Scientist: The target is the large ribosomal subunit protein eL31, from the TACK group of archaea, and the binder is a nanobody.

Target sequence: MSESKLDEIIFTVPLWKAYRTGRYRRAKKAILVLKEEILKRLKEDEGRIVIDQKLNQRIWARGIRKPPRKLLVKLRKQEDGKILVTLP

Starting nanobody: QVQLQESGGGLVMTGGSLRLSCAVSGRTSSLDFVAWFRQAPGKEREFVSGMNWKSGDLYSADSVKDRFTISRDKTKNTVYLQMNSLKPEDTAVYYCAAALKVKLFARLRPESYDYWGQGTQVTVSS

Predicted structure:
């Protein structure tokens, strides 16, 4: 019998640092900022974060120049040890 | 060196409330995470609620997150666990624990914690 109860963490990630770069690079920078902020809170190694495709699409939704300035996310640890980051 | 002392346990009726206190002393600036665990008879210690010591971010087990609230009084270096809507299943010895460093998903494991209090009994009667 396995412990099937999933540990989930929900919090808001500030992405405003993406706006410190040139405007045509903001959405790409926002992805990097997202990963960086998540790693700081989890204290995990950087290779363990997997960003869900719908979340990635949300960051790009208003084009490369207007990523969200913050984003509410849900984190779940997967069976292989990686951390999946999704929208709530 | 960090010392933890729990208080506030006791007997309470189902549906009642208690507030546990954990006095934290010593080299408290070195702490990363402080949490409450509980251990019912015949069971292993389980995570109840915790907080990141520097950021103040709070985390609770799903079974209690709607009923229990962890908080901190920085001036007293005291961590509280407010327990509402208590059920007989909450009967356990409650422990305060502190870690110098813990990965967030490892917060559920007692082995991640470096310092432990002696525990305080909470008994919830029908």
């Amino acid at each position: 019998m396995s412990e099937s109860k999933l540990d989930e963490i929900i919090f808001t990630v500030p992405l405003w640092k993406a706006y410190r770069t040139g405007r045509y690079r903001r959405a790409k920078k926002a992805i990097l900022v997202l990963k960086e902020e998540i790693l700081k809170r989890l204290k995990e190694d950087e290779g363990r974060i997997v960003i869900d495709q719908k979340l990635n699409q949300r960051i790009w939704a208003r084009g490369i120049r207007k990523p969200p300035r913050k984003l509410l996310v849900k984190l779940r640890k997967q069976e292989d040890g990686k951390i999946l980051v999704t929208l709530p | 060196q960090v010392q933890l002392q729990e208080s506030g346990g006791g007997l309470v009726m189902t549906g009642g409330s208690l507030r546990l206190s954990c006095a934290v002393s010593g080299r408290t600036s070195s702490l990363d995470f402080v949490a409450w665990f509980r251990q019912a008879p015949g069971k292993e210690r389980e995570f109840v609620s915790g907080m990141n010591w520097k950021s103040g971010d709070l985390y609770s087990a799903d079974s209690v997150k709607d009923r229990f609230t962890i908080s901190r009084d920085k001036t007293k270096n005291t961590v509280y666990l407010q327990m509402n809507s208590l059920k007989p299943e909450d009967t356990a010895v409650y422990y305060c624990a502190a870690a110098l460093k813990v990965k967030l998903f490892a917060r559920l494991r007692p082995e991640s914690y470096d310092y432990w209090g002696q525990g305080t009994q909470v008994t919830v009667s029908s």

What does the site look like?

Colleague: It spans strands around target I9, F11 and L75, a helix carrying R41 and L42, and loops bearing D7, K43 and E44. Numbering is sequential along each chain, with no antibody scheme. All structures and binding effects here are computed, not measured.

Scientist: The first mutation is K103G, in CDR3, where the lysine only grazes target L42, K43 and E44. How is the thermodynamic favourability of binding affected?

Colleague: It is predicted to go up, so this becomes the parent sequence. Glycine makes little contact itself, but binder Y59 and the L104 backbone gain hydrogen bonds to target R41, and L104 reaches target L75. Removing a long, positive side chain near target K43 may let the loop settle.

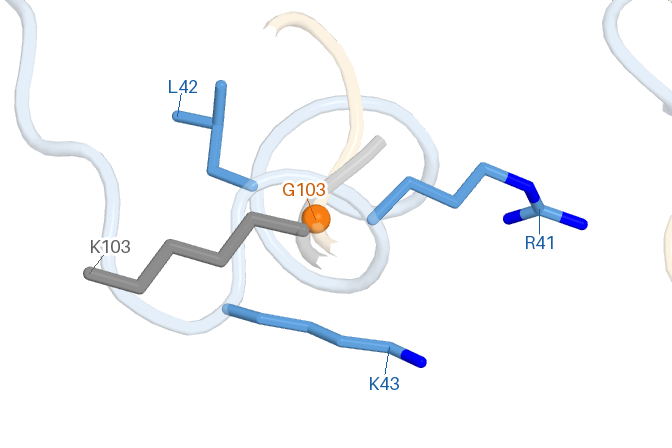
K103G, with the old binder laid onto the new pose, showing the old side chain in gray, the new residue in orange and target R41, L42 and K43 in blue. Throughout, dashed lines are the polar contacts of just the one model drawn; the discussion ignores those that don't recur across predictions.

Scientist: Binder L108, also in CDR3, rests against target D7 and I9. Does L108R bind less or more avidly than the parent sequence?

Colleague: Far less avidly, by prediction, and no reliable complex emerges. Arginine might seem a partner for target D7, but the leucine's nonpolar contact with I9 probably matters more.

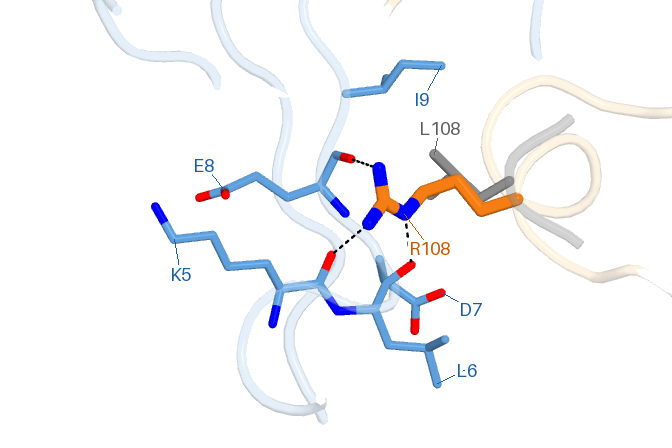
L108R with target K5, L6, D7, E8 and I9.

Scientist: What verdict would you give Y59D/G103K? Binder Y59, in CDR2, lies against target I9 and F11 and hydrogen-bonds to R41, while G103 skims R41, L42, K43 and D45.

Colleague: Very unfavourable; predicted binding drops sharply, and the binder's position becomes uncertain. The starting design docked with lysine at 103, so suspicion falls on Y59D, which puts a charge where a ring covered hydrophobic side chains.

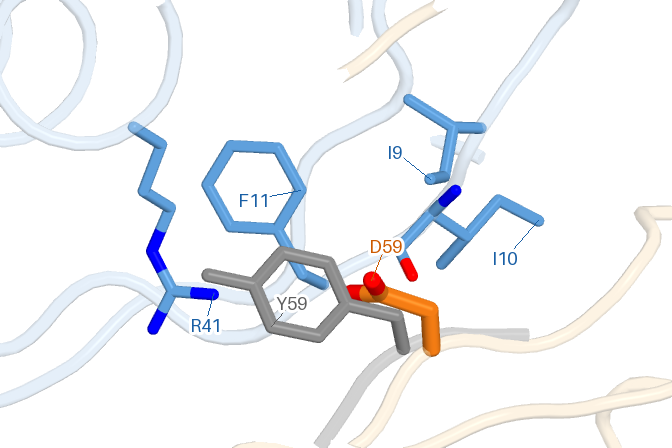
Y59D with target I9, I10, F11 and R41.

Scientist: Binder D57, in CDR2, touches target F11 and forms a salt bridge with R41, and L108 meets target D7 and I9. Does D57W/L108Y make the binder stickier?

Colleague: No, it is predicted to be much less sticky, with no dependable placement. Tryptophan cannot keep the salt bridge, and tyrosine may fit poorly in the leucine's place, but their effects cannot be separated.

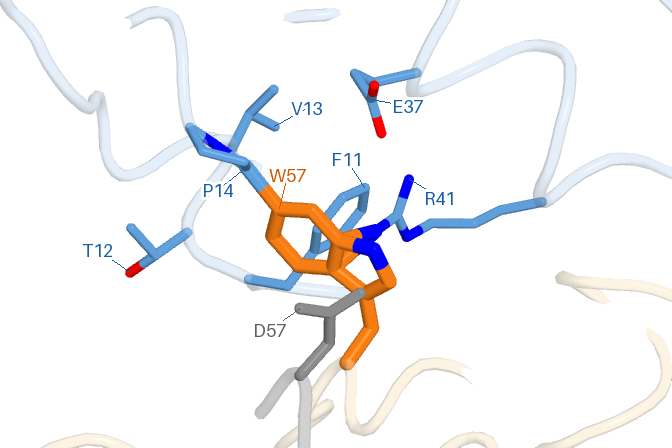
D57W with target F11, T12, V13, P14, E37 and R41.

Scientist: Would L108S, replacing that same leucine beside target D7 and I9, disrupt binding?

Colleague: Yes, predicted binding weakens, though a complex still forms. Serine hydrogen-bonds to the backbone of target L6 but gives up the leucine's packing. As with arginine, a polar group seems a poor substitute for nonpolar contact here.

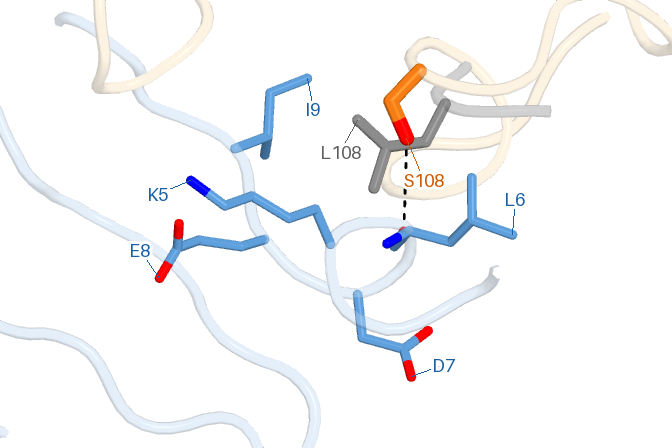
L108S with target K5, L6, D7, E8 and I9.

Scientist: Binder G103 has only glancing contact with target R41, L42, K43 and D45. What does G103S do to the favourability of binding?

Colleague: It is essentially unaffected in the prediction, and glycine stays. Serine brushes target E44 and D45, and binder L108 picks up target L6. Binder Y59 and L104 lose their hydrogen bonds to target R41, and F105 loses target L42. Smallness at 103 may therefore count for more than those particular bonds.

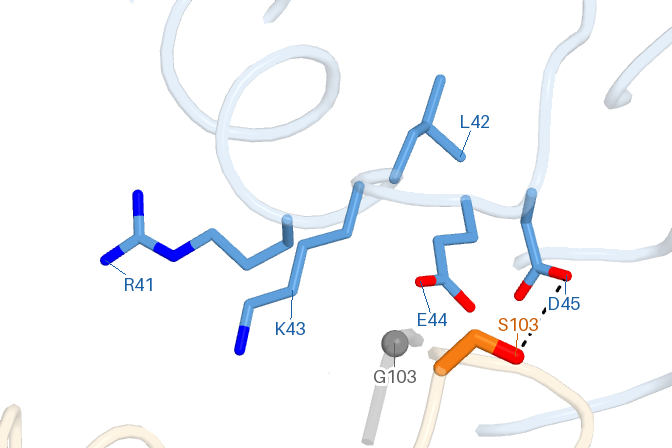
G103S with target R41, L42, K43, E44 and D45.

Scientist: In CDR3, L104 nestles against target I9, R41, L42 and L75. F105 contacts target D7, L42, L75, R76, K77 and I83, and its backbone hydrogen-bonds to D45. Does L104W/F105Y bind less or more avidly?

Colleague: Much less avidly, the prediction says, and it offers no trustworthy arrangement. Both mutations enlarge closely surrounded side chains, so crowding is plausible, though this pair cannot show which is responsible.

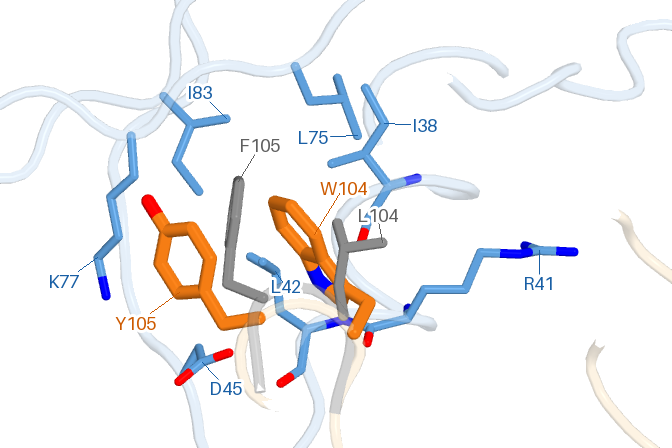
L104W/F105Y laid onto the earlier design's pose, with target I38, R41, L42, D45, L75, K77 and I83.

Scientist: Binder D32, in CDR1, forms a salt bridge with target K43, and G103 lies lightly alongside that lysine. What is your verdict on D32E/G103L?

Colleague: Strongly unfavourable; computed binding falls and the docking is unresolved. Glutamate keeps the charge but changes its reach, while leucine puts bulk back at 103. Either or both could be the cause.

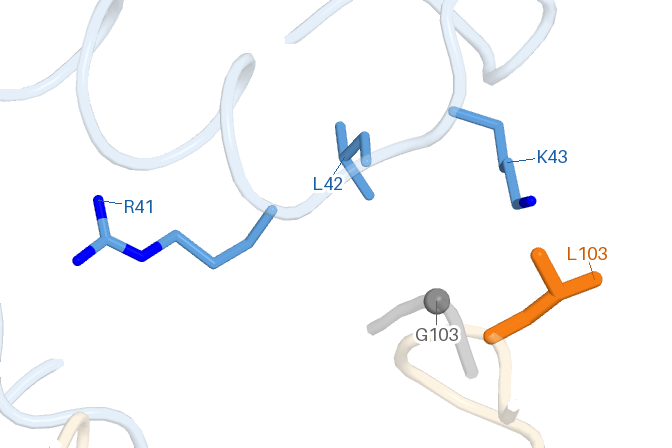
G103L with target R41, L42 and K43.

Scientist: Is F105Y/L108K stickier? The phenylalanine sits among target L42, L75, I83 and their neighbours, and the leucine against target D7 and I9.

Colleague: No, far less sticky as modelled, without a credible complex. Lysine may share arginine's difficulty at 108, and tyrosine brings a hydroxyl into largely nonpolar surroundings. Both designs containing F105Y carry another mutation, so its own effect is unknown.

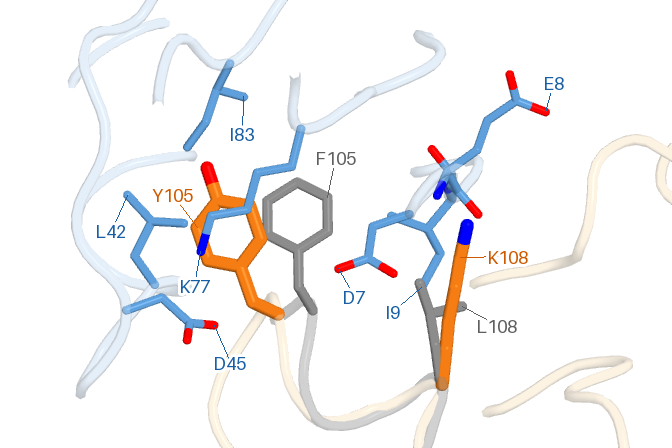
F105Y/L108K laid onto the earlier design's pose, with target D7, E8, I9, L42, D45, K77 and I83.

Scientist: Would F105E alone disrupt binding? Besides those hydrophobic residues, the ring touches target D7, R76 and K77.

Colleague: Yes, severely, according to the prediction, which cannot place the binder with confidence. Despite the positive residues nearby, this looks like a hydrophobic pocket. Glutamate would fill it poorly and be costly to strip of water.

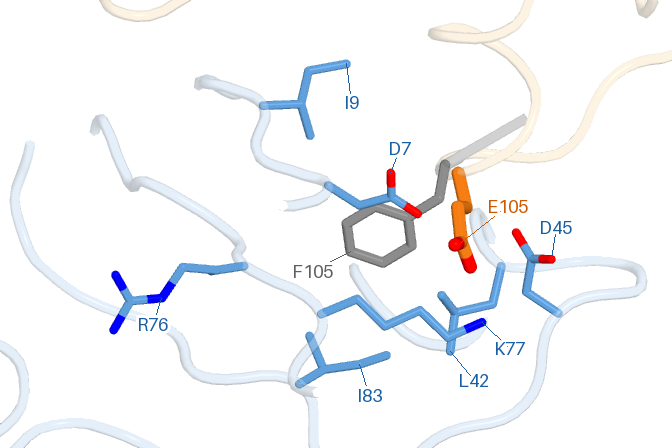
F105E laid onto the earlier design's pose, with target D7, I9, L42, D45, R76, K77 and I83.

Scientist: Binder Y59 covers target I9 and F11 and hydrogen-bonds to R41. How does Y59V affect the favourability of binding?

Colleague: It is predicted to go down steeply, leaving no well-defined complex. Being hydrophobic is apparently not enough. Valine, like aspartate, lacks the tyrosine's reach, broad ring and hydroxyl.

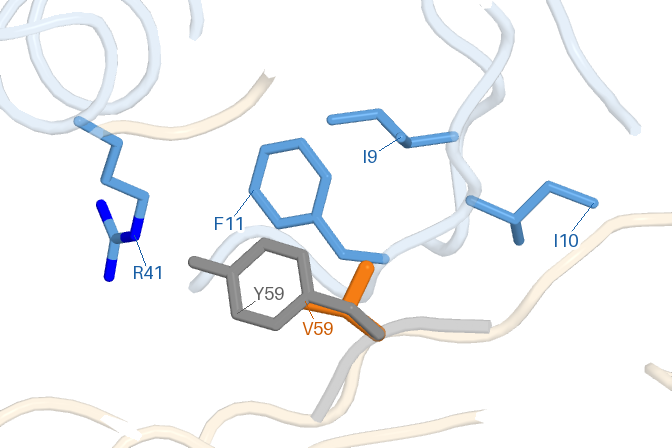
Y59V with target I9, I10, F11 and R41.

Scientist: Next door, binder L58 only brushes target I10, F11 and T12. Does L58S bind less or more avidly than the parent sequence?

Colleague: About equally avidly, by prediction, so it is not kept. Serine brushes the same residues. Binder Y59 now leans on target R41, binder L104 trades target L75 for F11, and binder D57 loses F11. The leucine side chain seems to contribute little.

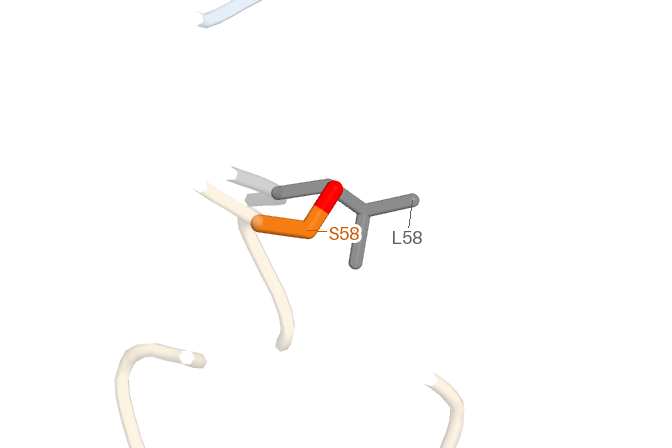
L58S, with no target residue close enough to be drawn.

Scientist: What verdict would you give L58F, putting a ring in place of that lightly engaged leucine?

Colleague: Neutral; predicted binding is flat, and leucine stays. The ring merely skims target I10 and F11. Binder Y59 gains packing with target R41 and binder F105 with target D45, while D57 again loses F11. There seems to be no pocket for the ring to fill.

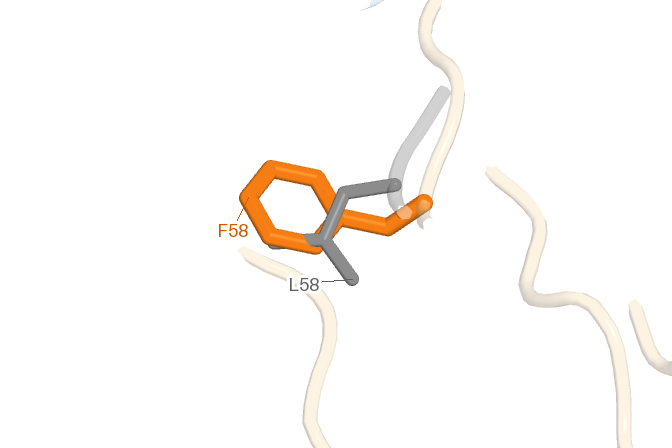
L58F, with no target residue near enough to be drawn.

Scientist: Does L58W, larger still at that spot near target I10, F11 and T12, make the binder stickier?

Colleague: No, it is expected to be about equally sticky, and the parent sequence stands. Tryptophan grazes target I10, F11 and L72, and the surrounding contacts shift much as before. Such indifference to size suggests this side chain points mostly away from the target.

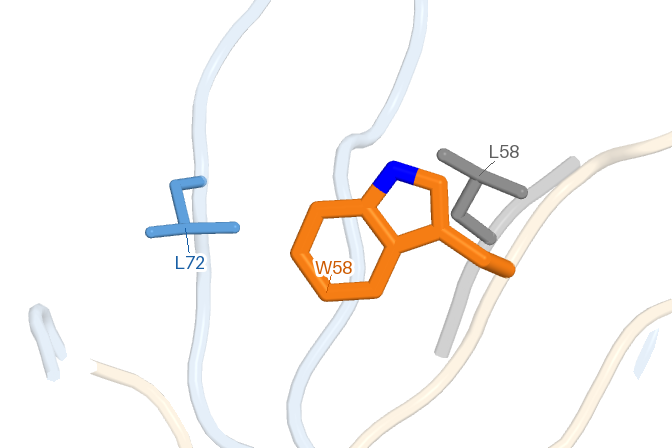
L58W with target L72.

Scientist: Would D57T disrupt binding, given that the aspartate touches target F11 and pairs with R41?

Colleague: Yes, predicted binding is weaker. Threonine still touches target F11, and it both contacts and hydrogen-bonds to R41, but the salt bridge is gone. A neutral hydrogen bond apparently cannot replace the charge pairing.

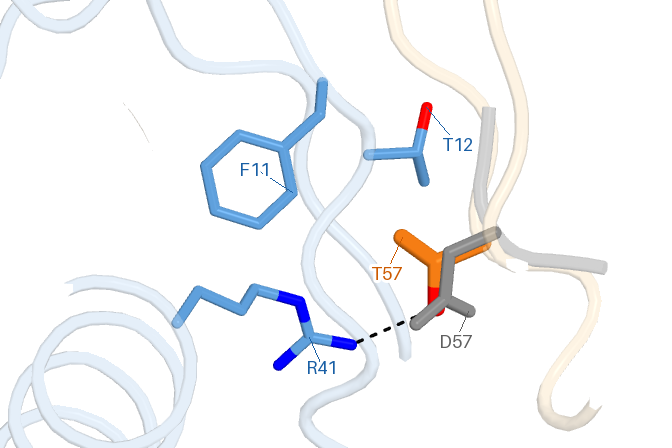
D57T with target F11, T12 and R41.

Scientist: Binder R107, in CDR3, lies close to target K43, another positive residue. How does R107M affect the favourability of binding?

Colleague: It goes up in the prediction, and this is the new parent sequence. Methionine settles against target I9, although binder L104 loses its own contact there. Relief of charge repulsion is a likely reason, perhaps helped by the nonpolar contact.

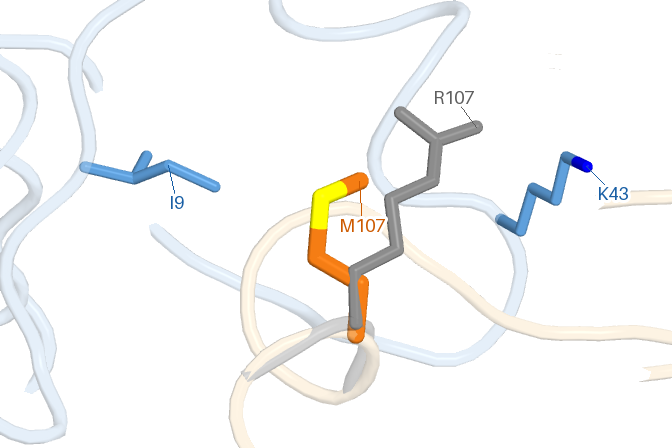
R107M with target I9 and K43.

Scientist: Binder F33, in CDR1, has no lasting contact with the target, and K101, in CDR3, forms a salt bridge with target E44. Does F33I/K101R bind less or more avidly?

Colleague: More avidly, as predicted, so both mutations join the parent sequence. Arginine keeps the salt bridge and also lies against target K43, while isoleucine stays out of steady contact. Binder L104 and F105 both engage target I9 as M107 leaves it. The arginine's added contact could help, but so could an indirect effect of F33I on the loops, and neither appears alone.

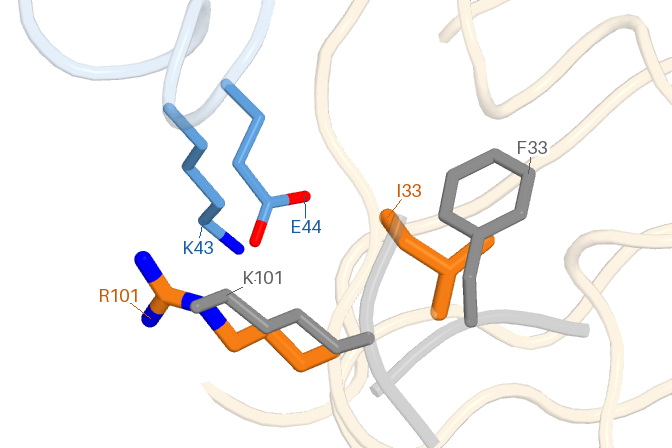
K101R/F33I with target K43 and E44.

Scientist: Binder L104 is bedded against target I9, R41, L42 and L75, with a backbone hydrogen bond to R41. What is your verdict on L104W by itself?

Colleague: Very unfavourable; predicted binding plunges and no convincing complex remains. Tryptophan is probably too large for the space between the target's helix and strands. That alone could account for the earlier L104W/F105Y result.

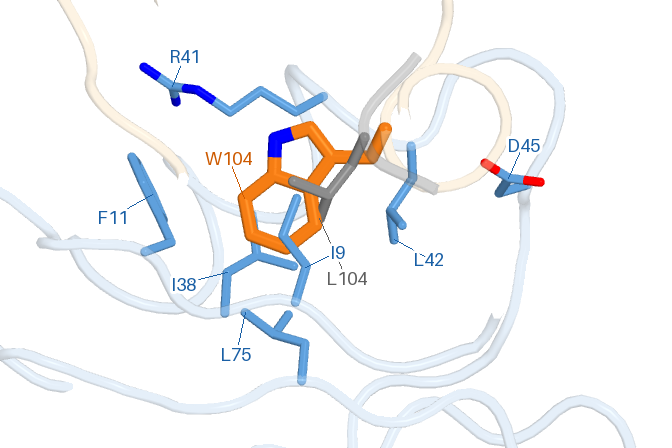
L104W with target I9, F11, I38, R41, L42, D45 and L75.

Scientist: Which design comes out best overall?

Colleague: The one carrying F33I/K101R/K103G/R107M. It is predicted to bind far better than the starting nanobody, with a confidently modelled interface.

Final sequence: QVQLQESGGGLVMTGGSLRLSCAVSGRTSSLDIVAWFRQAPGKEREFVSGMNWKSGDLYSADSVKDRFTISRDKTKNTVYLQMNSLKPEDTAVYYCAAALRVGLFAMLRPESYDYWGQGTQVTVSS

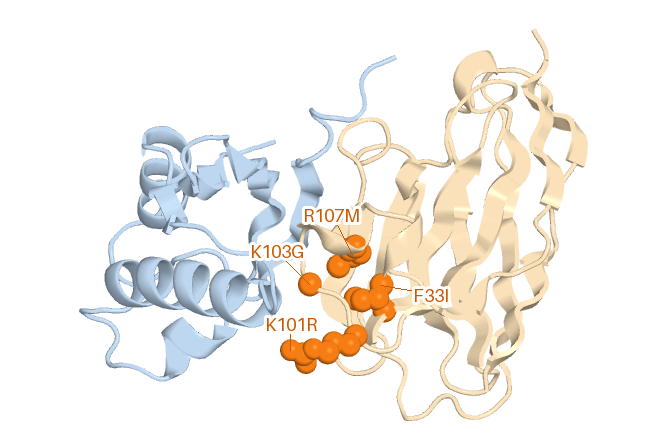
The whole final complex, with the target pale blue, the binder pale orange and the side chains that differ from the start as orange spheres.

Scientist: So what does this target want from a binder?

Colleague: The predictions favour a fitted hydrophobic core: leucine at binder 104 and phenylalanine at 105 against target I9, L42 and L75, tyrosine at 59 over target I9 and F11, and leucine at 108 beside target I9. Around it they favour complementary charges, with binder D57 facing target R41, D32 facing K43 and R101 facing E44, though only the first is tested by a single mutation. Position 103 does best small, and 107 prefers methionine to arginine. Position 58 tolerates very different side chains, perhaps because its hydrogen bond to target T12 in the final model uses the backbone.

The changes to avoid, on these predictions, are tryptophan at 104, a negative charge at 105, a short side chain at 59, a polar or positive one at 108, and loss of the acid at 57.